The target is a DUF1127 domain-containing protein from Rhodobacterales, possibly a single domain of it.

Target sequence: MAYANATQTAEFGFTARFTAFKNSVAQRMARYRVYRETLVELESLTDRDLNDLGLSRAGIKAVALEAAYGN

Starting nanobody (VHH), numbered sequentially along the chain: QVQLQESGGGLVQAGGSLRLSCAASGRPFDIVQDGWFRQAPGKEREFVATVGVNLGRTVYADFVKGRFTLSRDNAKNMVYLQMNSLKPEDTAVYYCGALNLGRRRRKGKLQFYWGQGTQVTVSS

Folding the sequences together gives this model.
Amino acid sequence: MAYANATQTAEFGFTARFTAFKNSVAQRMARYRVYRETLVELESLTDRDLNDLGLSRAGIKAVALEAAYGN
Amino acid sequence: QVQLQESGGGLVQAGGSLRLSCAASGRPFDIVQDGWFRQAPGKEREFVATVGVNLGRTVYADFVKGRFTLSRDNAKNMVYLQMNSLKPEDTAVYYCGALNLGRRRRKGKLQFYWGQGTQVTVSS
Repeated sequence: MAYANATQTAEFGFTARFTAFKNSVAQRMARYRVYRETLVELESLTDRDLNDLGLSRAGIKAVALEAAYGN
Repeated sequence: QVQLQESGGGLVQAGGSLRLSCAASGRPFDIVQDGWFRQAPGKEREFVATVGVNLGRTVYADFVKGRFTLSRDNAKNMVYLQMNSLKPEDTAVYYCGALNLGRRRRKGKLQFYWGQGTQVTVSS
């Protein structure tokens, strides 16, 4: 009884751990995509556009990091 | 509605120090960056210092040269700018600001919120 339950629990736990690993990788890839997309968008703005939005060329990387990894 | 209120400005002699404070209310959760900016008469507004809300990365303008330090108190929702070794060319209205980086599913644009400004005057 306990052995059979432990065997099924172990197989179920392994599948859950593998799914969690795949989801963690997917989340990291999605966050990096947000970072790259945000950075590219801000890099395409002129210095005047950035200044009008309260940004600086020196700070666009920090903003992109916050967008991707700050939540 | 986001409301930002600066305080701590005033008249100070060259070489002196001031500490600016920015209190925020009505703050939405999508604010990603706080910062300090300044505008002298007849000049463009310029960035002074910024900090990421969650990651805490700071960026300073080149003219700061280590004289100013930006900090946040997350518990009080306060942003500070410690200004040391002040020079007459630092004379300006100082604004705090907060950046909302709109969510793509909401199709929003970048939105920047400004405070009303606090005058800093540095006499020689």

Every structure here, like every gain, loss or tie, is computed rather than measured.

## Variant 1: L101P

L101, in the binder's CDR3, rests against A67 on a target helix. In silico, L101P should lower affinity for the target. The variant has no reliable modelled pose, so its contacts are unknown. Proline shortens the side chain and constrains the backbone, and either effect could disturb how the loop meets the helix. The starting design remains the running best.

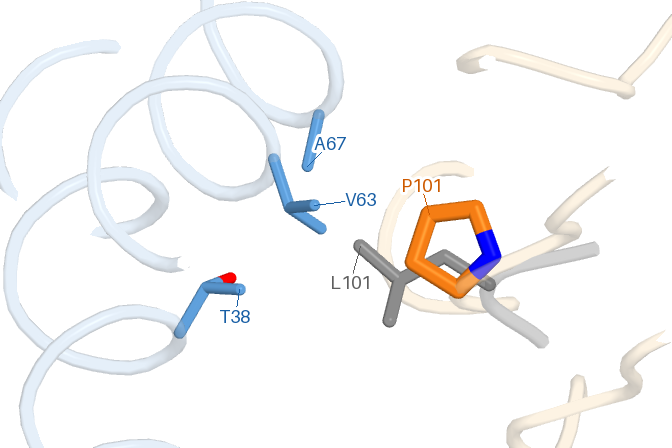
L101P near target T38, V63 and A67, with the old side chain in gray, the new one in orange and target residues in blue. Each close-up shows one of several predicted models, with close polar atoms joined by dashes; a bond that most other predictions lack is treated as absent in the text.

## Variant 2: L55G

The binder's L55, in CDR2, nestles among target L65, E66, Y69 and G70, and its backbone hydrogen-bonds to E66. When L55G is introduced into the running best, predicted binding is weakened. Here too, the binder cannot be placed with confidence. Glycine keeps the backbone atoms but offers nothing to cover the target's leucine and tyrosine, so lost nonpolar packing is a likely cause. Leucine stays.

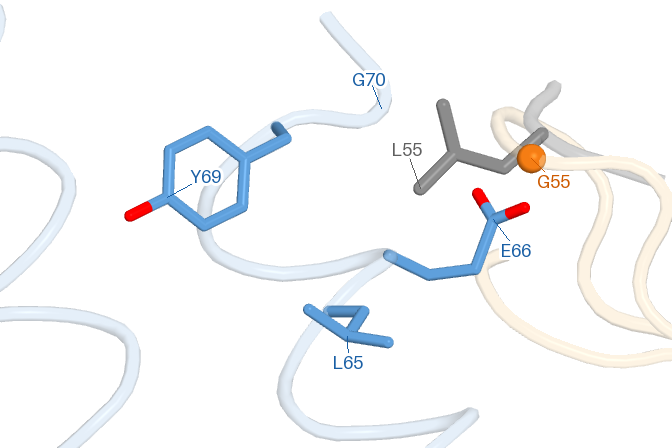
L55G, overlaid on the earlier pose, with target L65, E66, Y69 and G70.

## Variant 3: R104A

R104 lies in a basic stretch of the binder's CDR3 and has no lasting contact with the target. The complex formed with the R104A binder is predicted to be about as tight as with the running best. Alanine makes no stable contact either, which suggests that this particular positive charge contributes little to recognition. The edit is not carried forward.

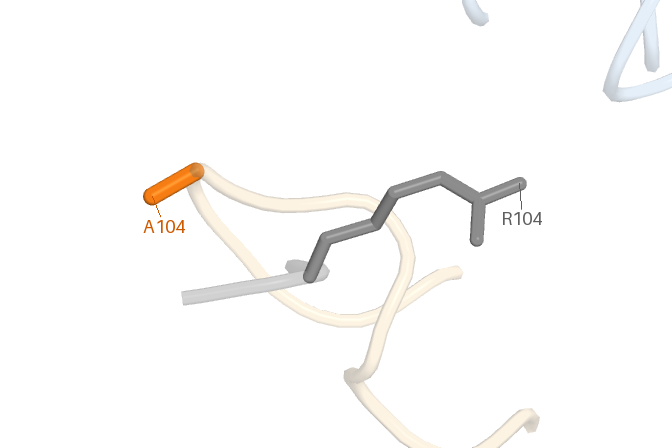
R104A, with no target residue near enough to draw.

## Variant 4: G108I

G108, further along the binder's CDR3, also has no consistent partner on the target. With G108I in place, the binder is predicted to outbind the running best by a wide margin.

The isoleucine lies against target T38, E41 and L42, and its backbone hydrogen-bonds to E41. Elsewhere in the loop, binder R103 gains a hydrogen bond to target T38, while binder R106 comes close to the like charge of target R33. The branched hydrocarbon probably covers a nonpolar patch of helix that glycine left unused, and it may also steady a flexible loop. G108I becomes the running best.

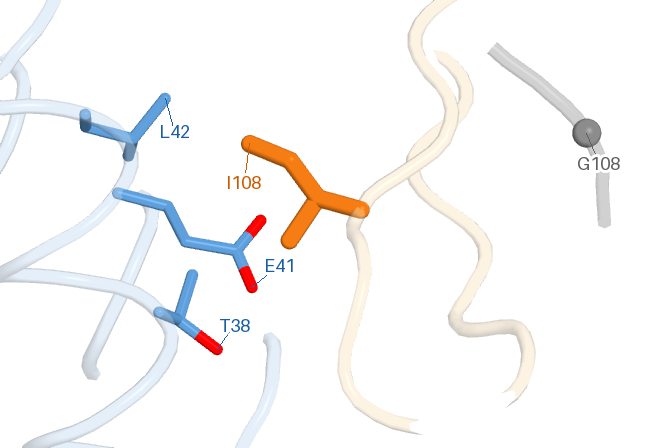
G108I with target T38, E41 and L42.

## Variant 5: L99F

In the running best, the binder's CDR3 residue L99 leans on target V63. L99F, applied to this binder, is predicted to yield a far looser complex. Phenylalanine still meets V63 and also reaches target L55, so the contacts alone do not explain the loss. The rigid ring may fit poorly in a space that suits leucine, and touching more of the target does not guarantee a better fit. L99 is retained.

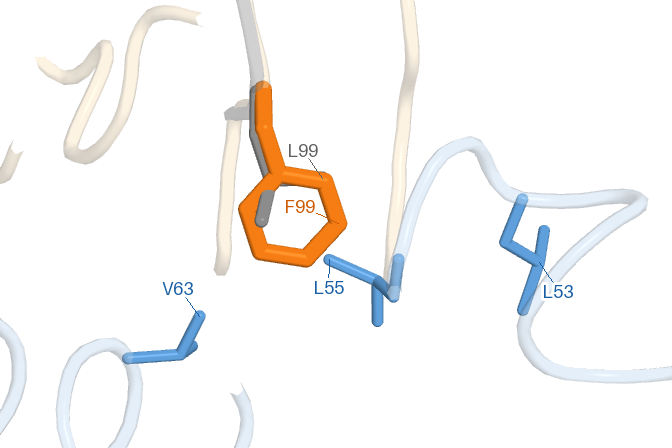
L99F with target L53, L55 and V63.

## Variant 6: G52P and L99V

The binder's G52, in CDR2, only grazes target E66, while its L99 sits against target V63. In silico, G52P with L99V should sharply lower affinity for the target.

No dependable pose emerges, and the loss cannot be assigned to either edit. Proline removes a backbone NH and could distort the approach to the CDR2 residues that hydrogen-bond to E66. Valine is shorter than leucine and branches closer to the backbone, so it might fall short of V63. Both edits are dropped.

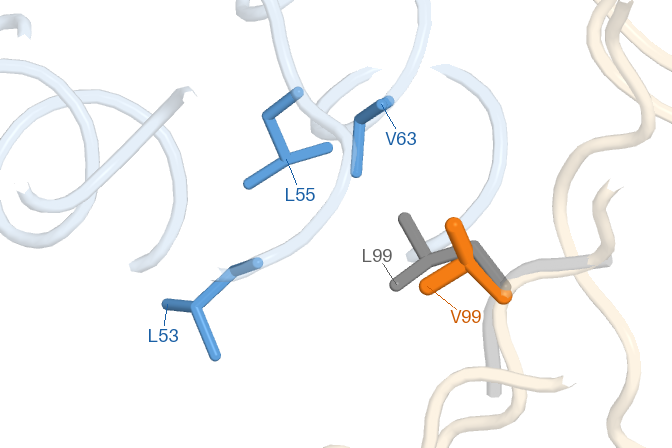
L99V, from the G52P and L99V variant overlaid on the earlier pose, with target L53, L55 and V63.

## Variant 7: R106F

The binder's R106, in CDR3, forms a salt bridge with target E37 but also sits near the positive charge of target R33. When R106F is introduced into the running best, predicted binding is essentially unchanged. Phenylalanine gives up both interactions and merely brushes target E41. The lost attraction and the relieved repulsion may cancel, or both may be weak to begin with. The running best keeps R106.

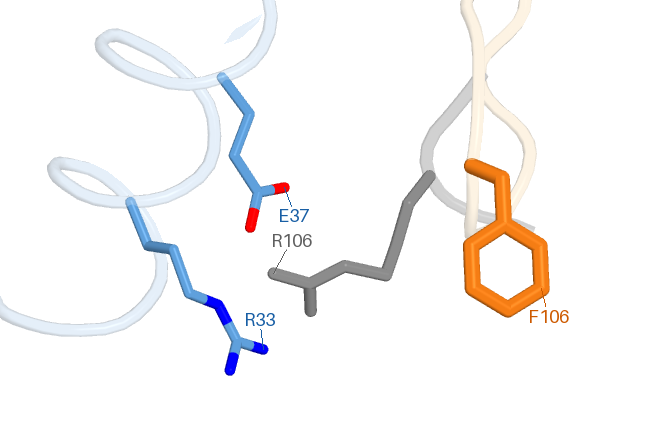
R106F with target R33 and E37.

## Variant 8: R106G

R106G removes the side chain of the same binder arginine, which lies near target R33 and pairs with target E37. The resulting complex is likely no different in stability from that of the running best. Glycine makes only glancing contact with target E41, and binder R103 picks up a salt bridge to that glutamate. Since a large ring and no side chain at all fare alike, position 106 seems to bear little of the load. The edit is set aside.

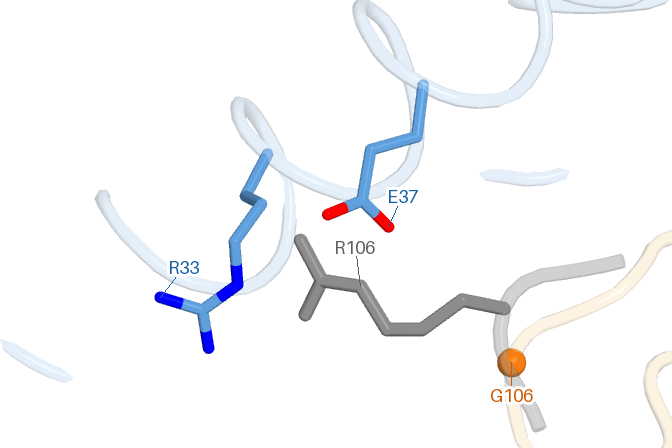
R106G with target R33 and E37.

## Variant 9: L55A

L55A puts a methyl group in place of the CDR2 leucine that contacts target L65, E66, Y69 and G70 and hydrogen-bonds to E66 through its backbone. With L55A in place, the binder is predicted to underperform the running best by a long way.

As with glycine, no trustworthy pose is found. Alanine does not bring glycine's unusual flexibility, so the two results together point to the missing side chain as the cause. The end of this target helix appears to need a sizeable hydrophobic partner, and leucine stays.

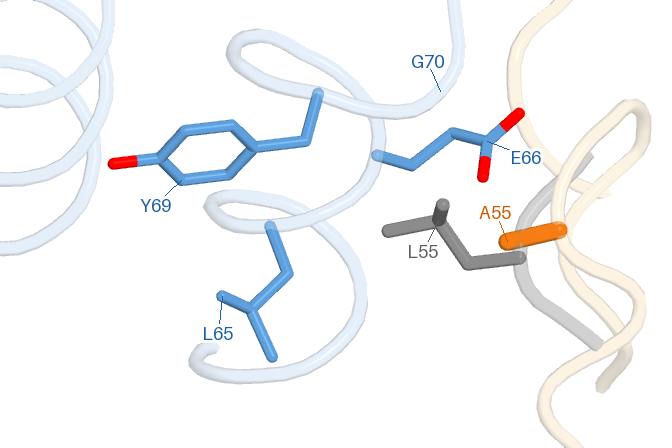
L55A with target L65, E66, Y69 and G70.

## Variant 10: R106H and F112Y

Both positions are in the binder's CDR3, with R106 near target R33 and E37, and F112 against target L53 and G54. R106H and F112Y, applied together, are predicted to yield a binder equivalent to the running best.

Histidine just skims target E41, like the other replacements at 106. Tyrosine keeps the contacts with L53 and G54, and its hydroxyl finds no evident partner. The simplest reading is that neither edit matters much, though opposing effects cannot be excluded. Neither is kept.

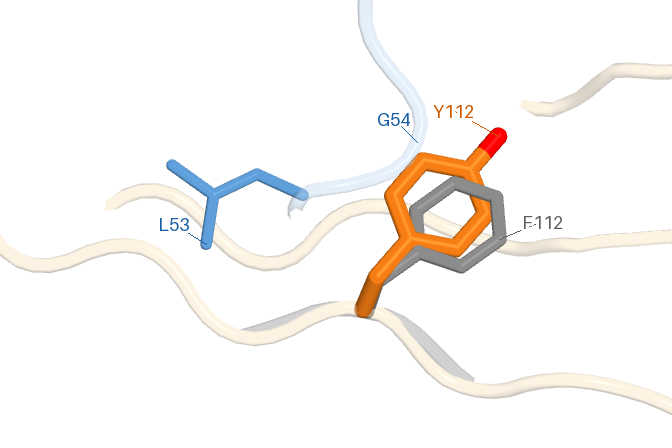
F112Y, from the R106H and F112Y variant, with target L53 and G54.

## Variant 11: K107R

The binder's K107, in CDR3, makes only marginal contact with target E41. In silico, K107R should not alter affinity for the target. Arginine keeps the positive charge and the same faint contact, without forming a salt bridge. Being near an acidic residue is probably not enough when a long, mobile side chain is not held against it. Lysine remains.

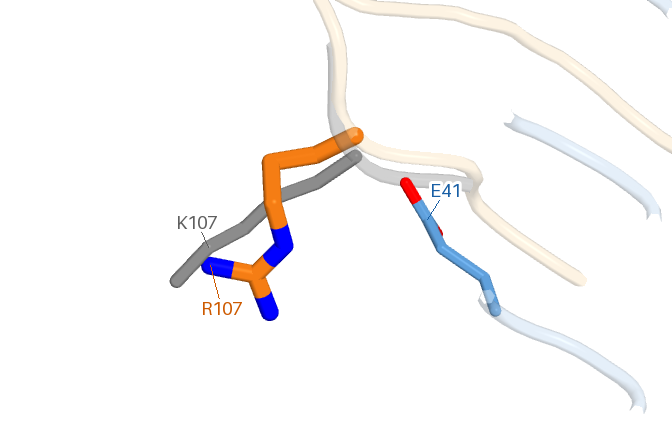
K107R with target E41.

## Variant 12: F112L

The binder's F112 covers target L53 and G54, where a helix gives way to a loop. When F112L is introduced into the running best, predicted binding improves.

Leucine keeps the contact with L53 and lets go of G54. Around it, the binder's framework residue R45 gains a hydrogen bond to the backbone of target D52, binder L99 reaches target L53, and binder R103 forms a salt bridge with target E41. A smaller side chain may let the neighbouring surfaces settle together more comfortably than an aromatic ring allows. F112L joins G108I in the running best.

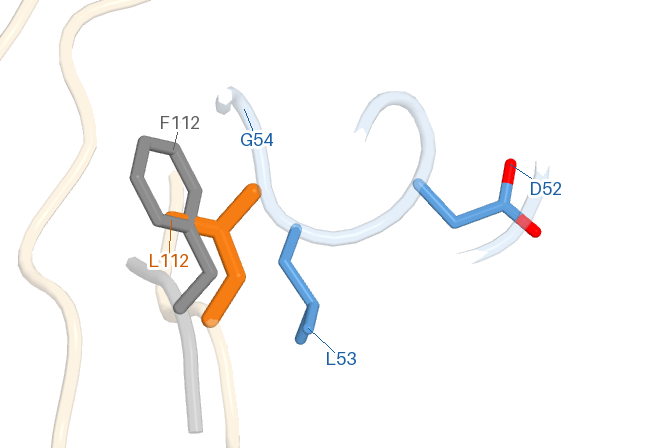
F112L with target D52, L53 and G54.

## Variant 13: G52T and L112A

The binder's G52 has only a light touch on target E66, and its newly placed L112 contacts target L53. The complex formed with the binder bearing G52T and L112A is likely tighter than with the running best.

Threonine fits against target A62 and E66, and alanine still reaches L53. In CDR1, binder Q33 now contacts target V63 and hydrogen-bonds to the backbone of target G54, while binder N54 adds a hydrogen bond to E66. In exchange, the binder loses the R45 bond to target D52, the V53 backbone bond to target E66 and the L99 contact with target L53.

Threonine may fill a gap beside the helix while alanine leaves room for the interface to shift, but neither edit is tested alone, so the credit belongs to the pair. Both enter the running best.

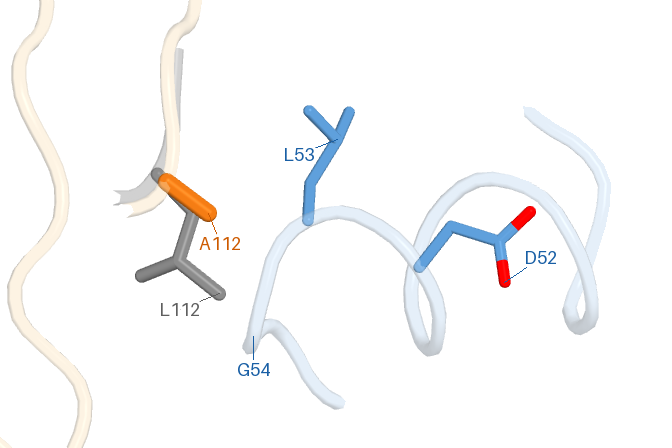
L112A, from the G52T and L112A variant, with target D52, L53 and G54.

## Variant 14: Q33S and R57I

The binder's Q33 bonds to the backbone of target G54 and touches target V63, while its R57, in CDR2, lies along target A62 and L65. With Q33S and R57I in place, the binder is predicted to match the running best.

Serine loses the hydrogen bond and scarcely reaches V63. Isoleucine preserves the arginine's contacts, suggesting that position 57 serves mainly as a nonpolar surface. Elsewhere, binder F37 meets target N51, binder W114 hydrogen-bonds to the backbone of target D52, and binder R103 pairs with target E37. These gains may offset what glutamine supplied. Neither edit is carried forward.

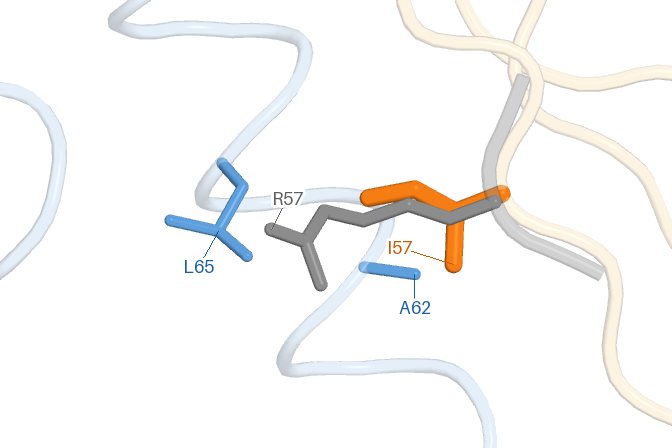
R57I, from the Q33S and R57I variant, with target A62 and L65.

## Variant 15: F29D

F29, in the binder's CDR1, has no persistent contact with the target. F29D, applied to this binder, is expected to yield binding equivalent to the running best. Aspartate likewise stays out of the interface, which probably explains why so drastic a change in chemistry goes unnoticed. This says little about its effect on the nanobody's own stability, and F29 is retained.

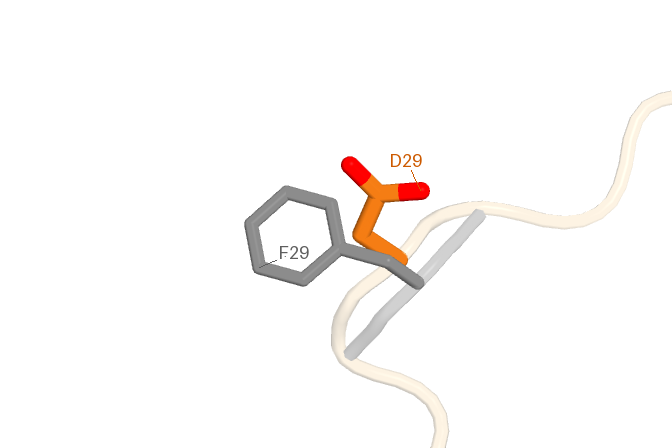
F29D, with no target residue near enough to draw.

## Variant 16: V53T

The binder's V53, in CDR2, now sits at the fringe of target E66. In silico, V53T should leave affinity for the target about where it is. Threonine has nearly the shape of valine and makes the same slight contact, with no new hydrogen bond to the glutamate. The side chain here seems too peripheral for its polarity to matter, and the running best is unchanged.

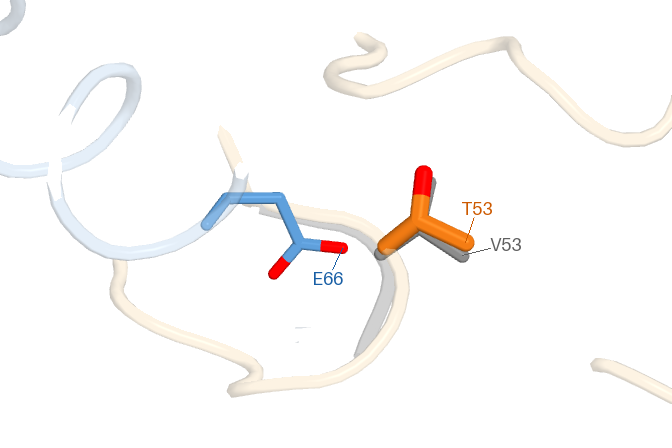
V53T with target E66.

## Variant 17: V53T and R57I

This variant edits both binder V53, at the edge of target E66, and binder R57, which rests on target A62 and L65. When V53T and R57I are introduced into the running best, predicted binding is essentially unchanged.

Each new residue keeps its predecessor's contacts, and binder R103 again forms a salt bridge with target E37. Because V53T is neutral alone, R57I is probably neutral too, supporting the idea that arginine's hydrocarbon stem matters more here than its charge. Neither edit is adopted.

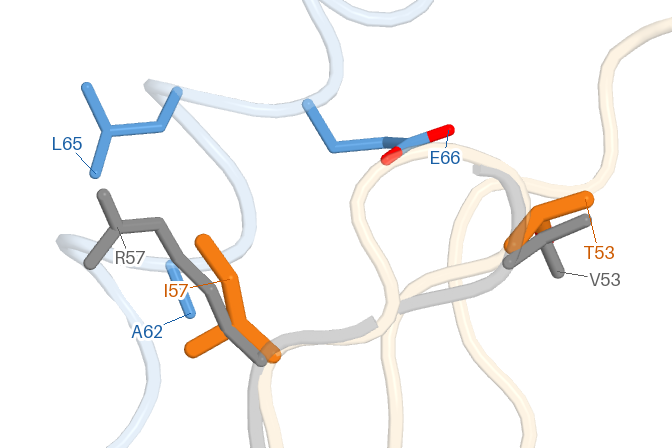
V53T and R57I with target A62, L65 and E66.

## The overall best design

The best design is variant 13, which differs from the start by G52T, G108I and F112A. It is predicted to bind far better than the starting nanobody, and its interface is modelled with confidence.

Final sequence: QVQLQESGGGLVQAGGSLRLSCAASGRPFDIVQDGWFRQAPGKEREFVATVTVNLGRTVYADFVKGRFTLSRDNAKNMVYLQMNSLKPEDTAVYYCGALNLGRRRRKIKLQAYWGQGTQVTVSS

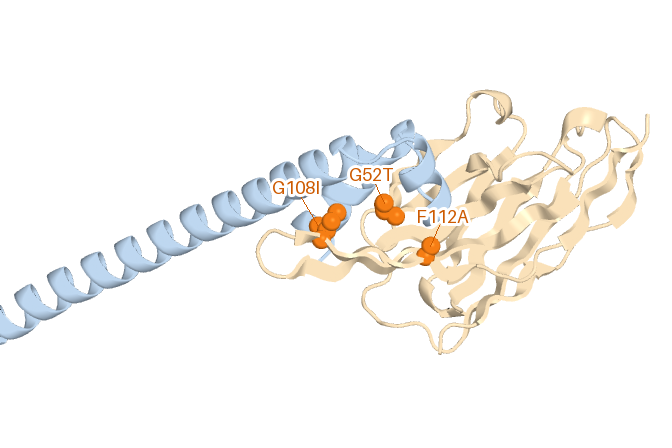
The whole final complex, with the target in pale blue, the binder in pale orange and the side chains that differ from the start as orange spheres.

## What the target wants

The predictions favor well-fitted nonpolar side chains on the target's helices, supported by backbone hydrogen bonds. On the C-terminal helix, they favor leucine at binder position 55, against target L65, E66, Y69 and G70, and at 101, against target A67. Binder N54 hydrogen-bonds to target E66 and G70 alongside them. Leucine is also preferred at binder 99, which ends up against target L55. The largest predicted gain comes from isoleucine at binder 108, against target E41 and L42.

Near target L53, the predictions favor a smaller nonpolar residue over an aromatic one at binder 112: leucine, or alanine together with threonine at binder 52. The binder's F37, R45, F47, L110 and W114 meet the target stretch from N51 to S56, though edits there remain untested.

Binder positions 29, 53, 57, 104, 106 and 107 tolerate the replacements tried, and these changes, including those of charge, bring no predicted gain. The edits to avoid are glycine or alanine at binder 55, phenylalanine at 99, proline at 101, and proline at 52 combined with valine at 99.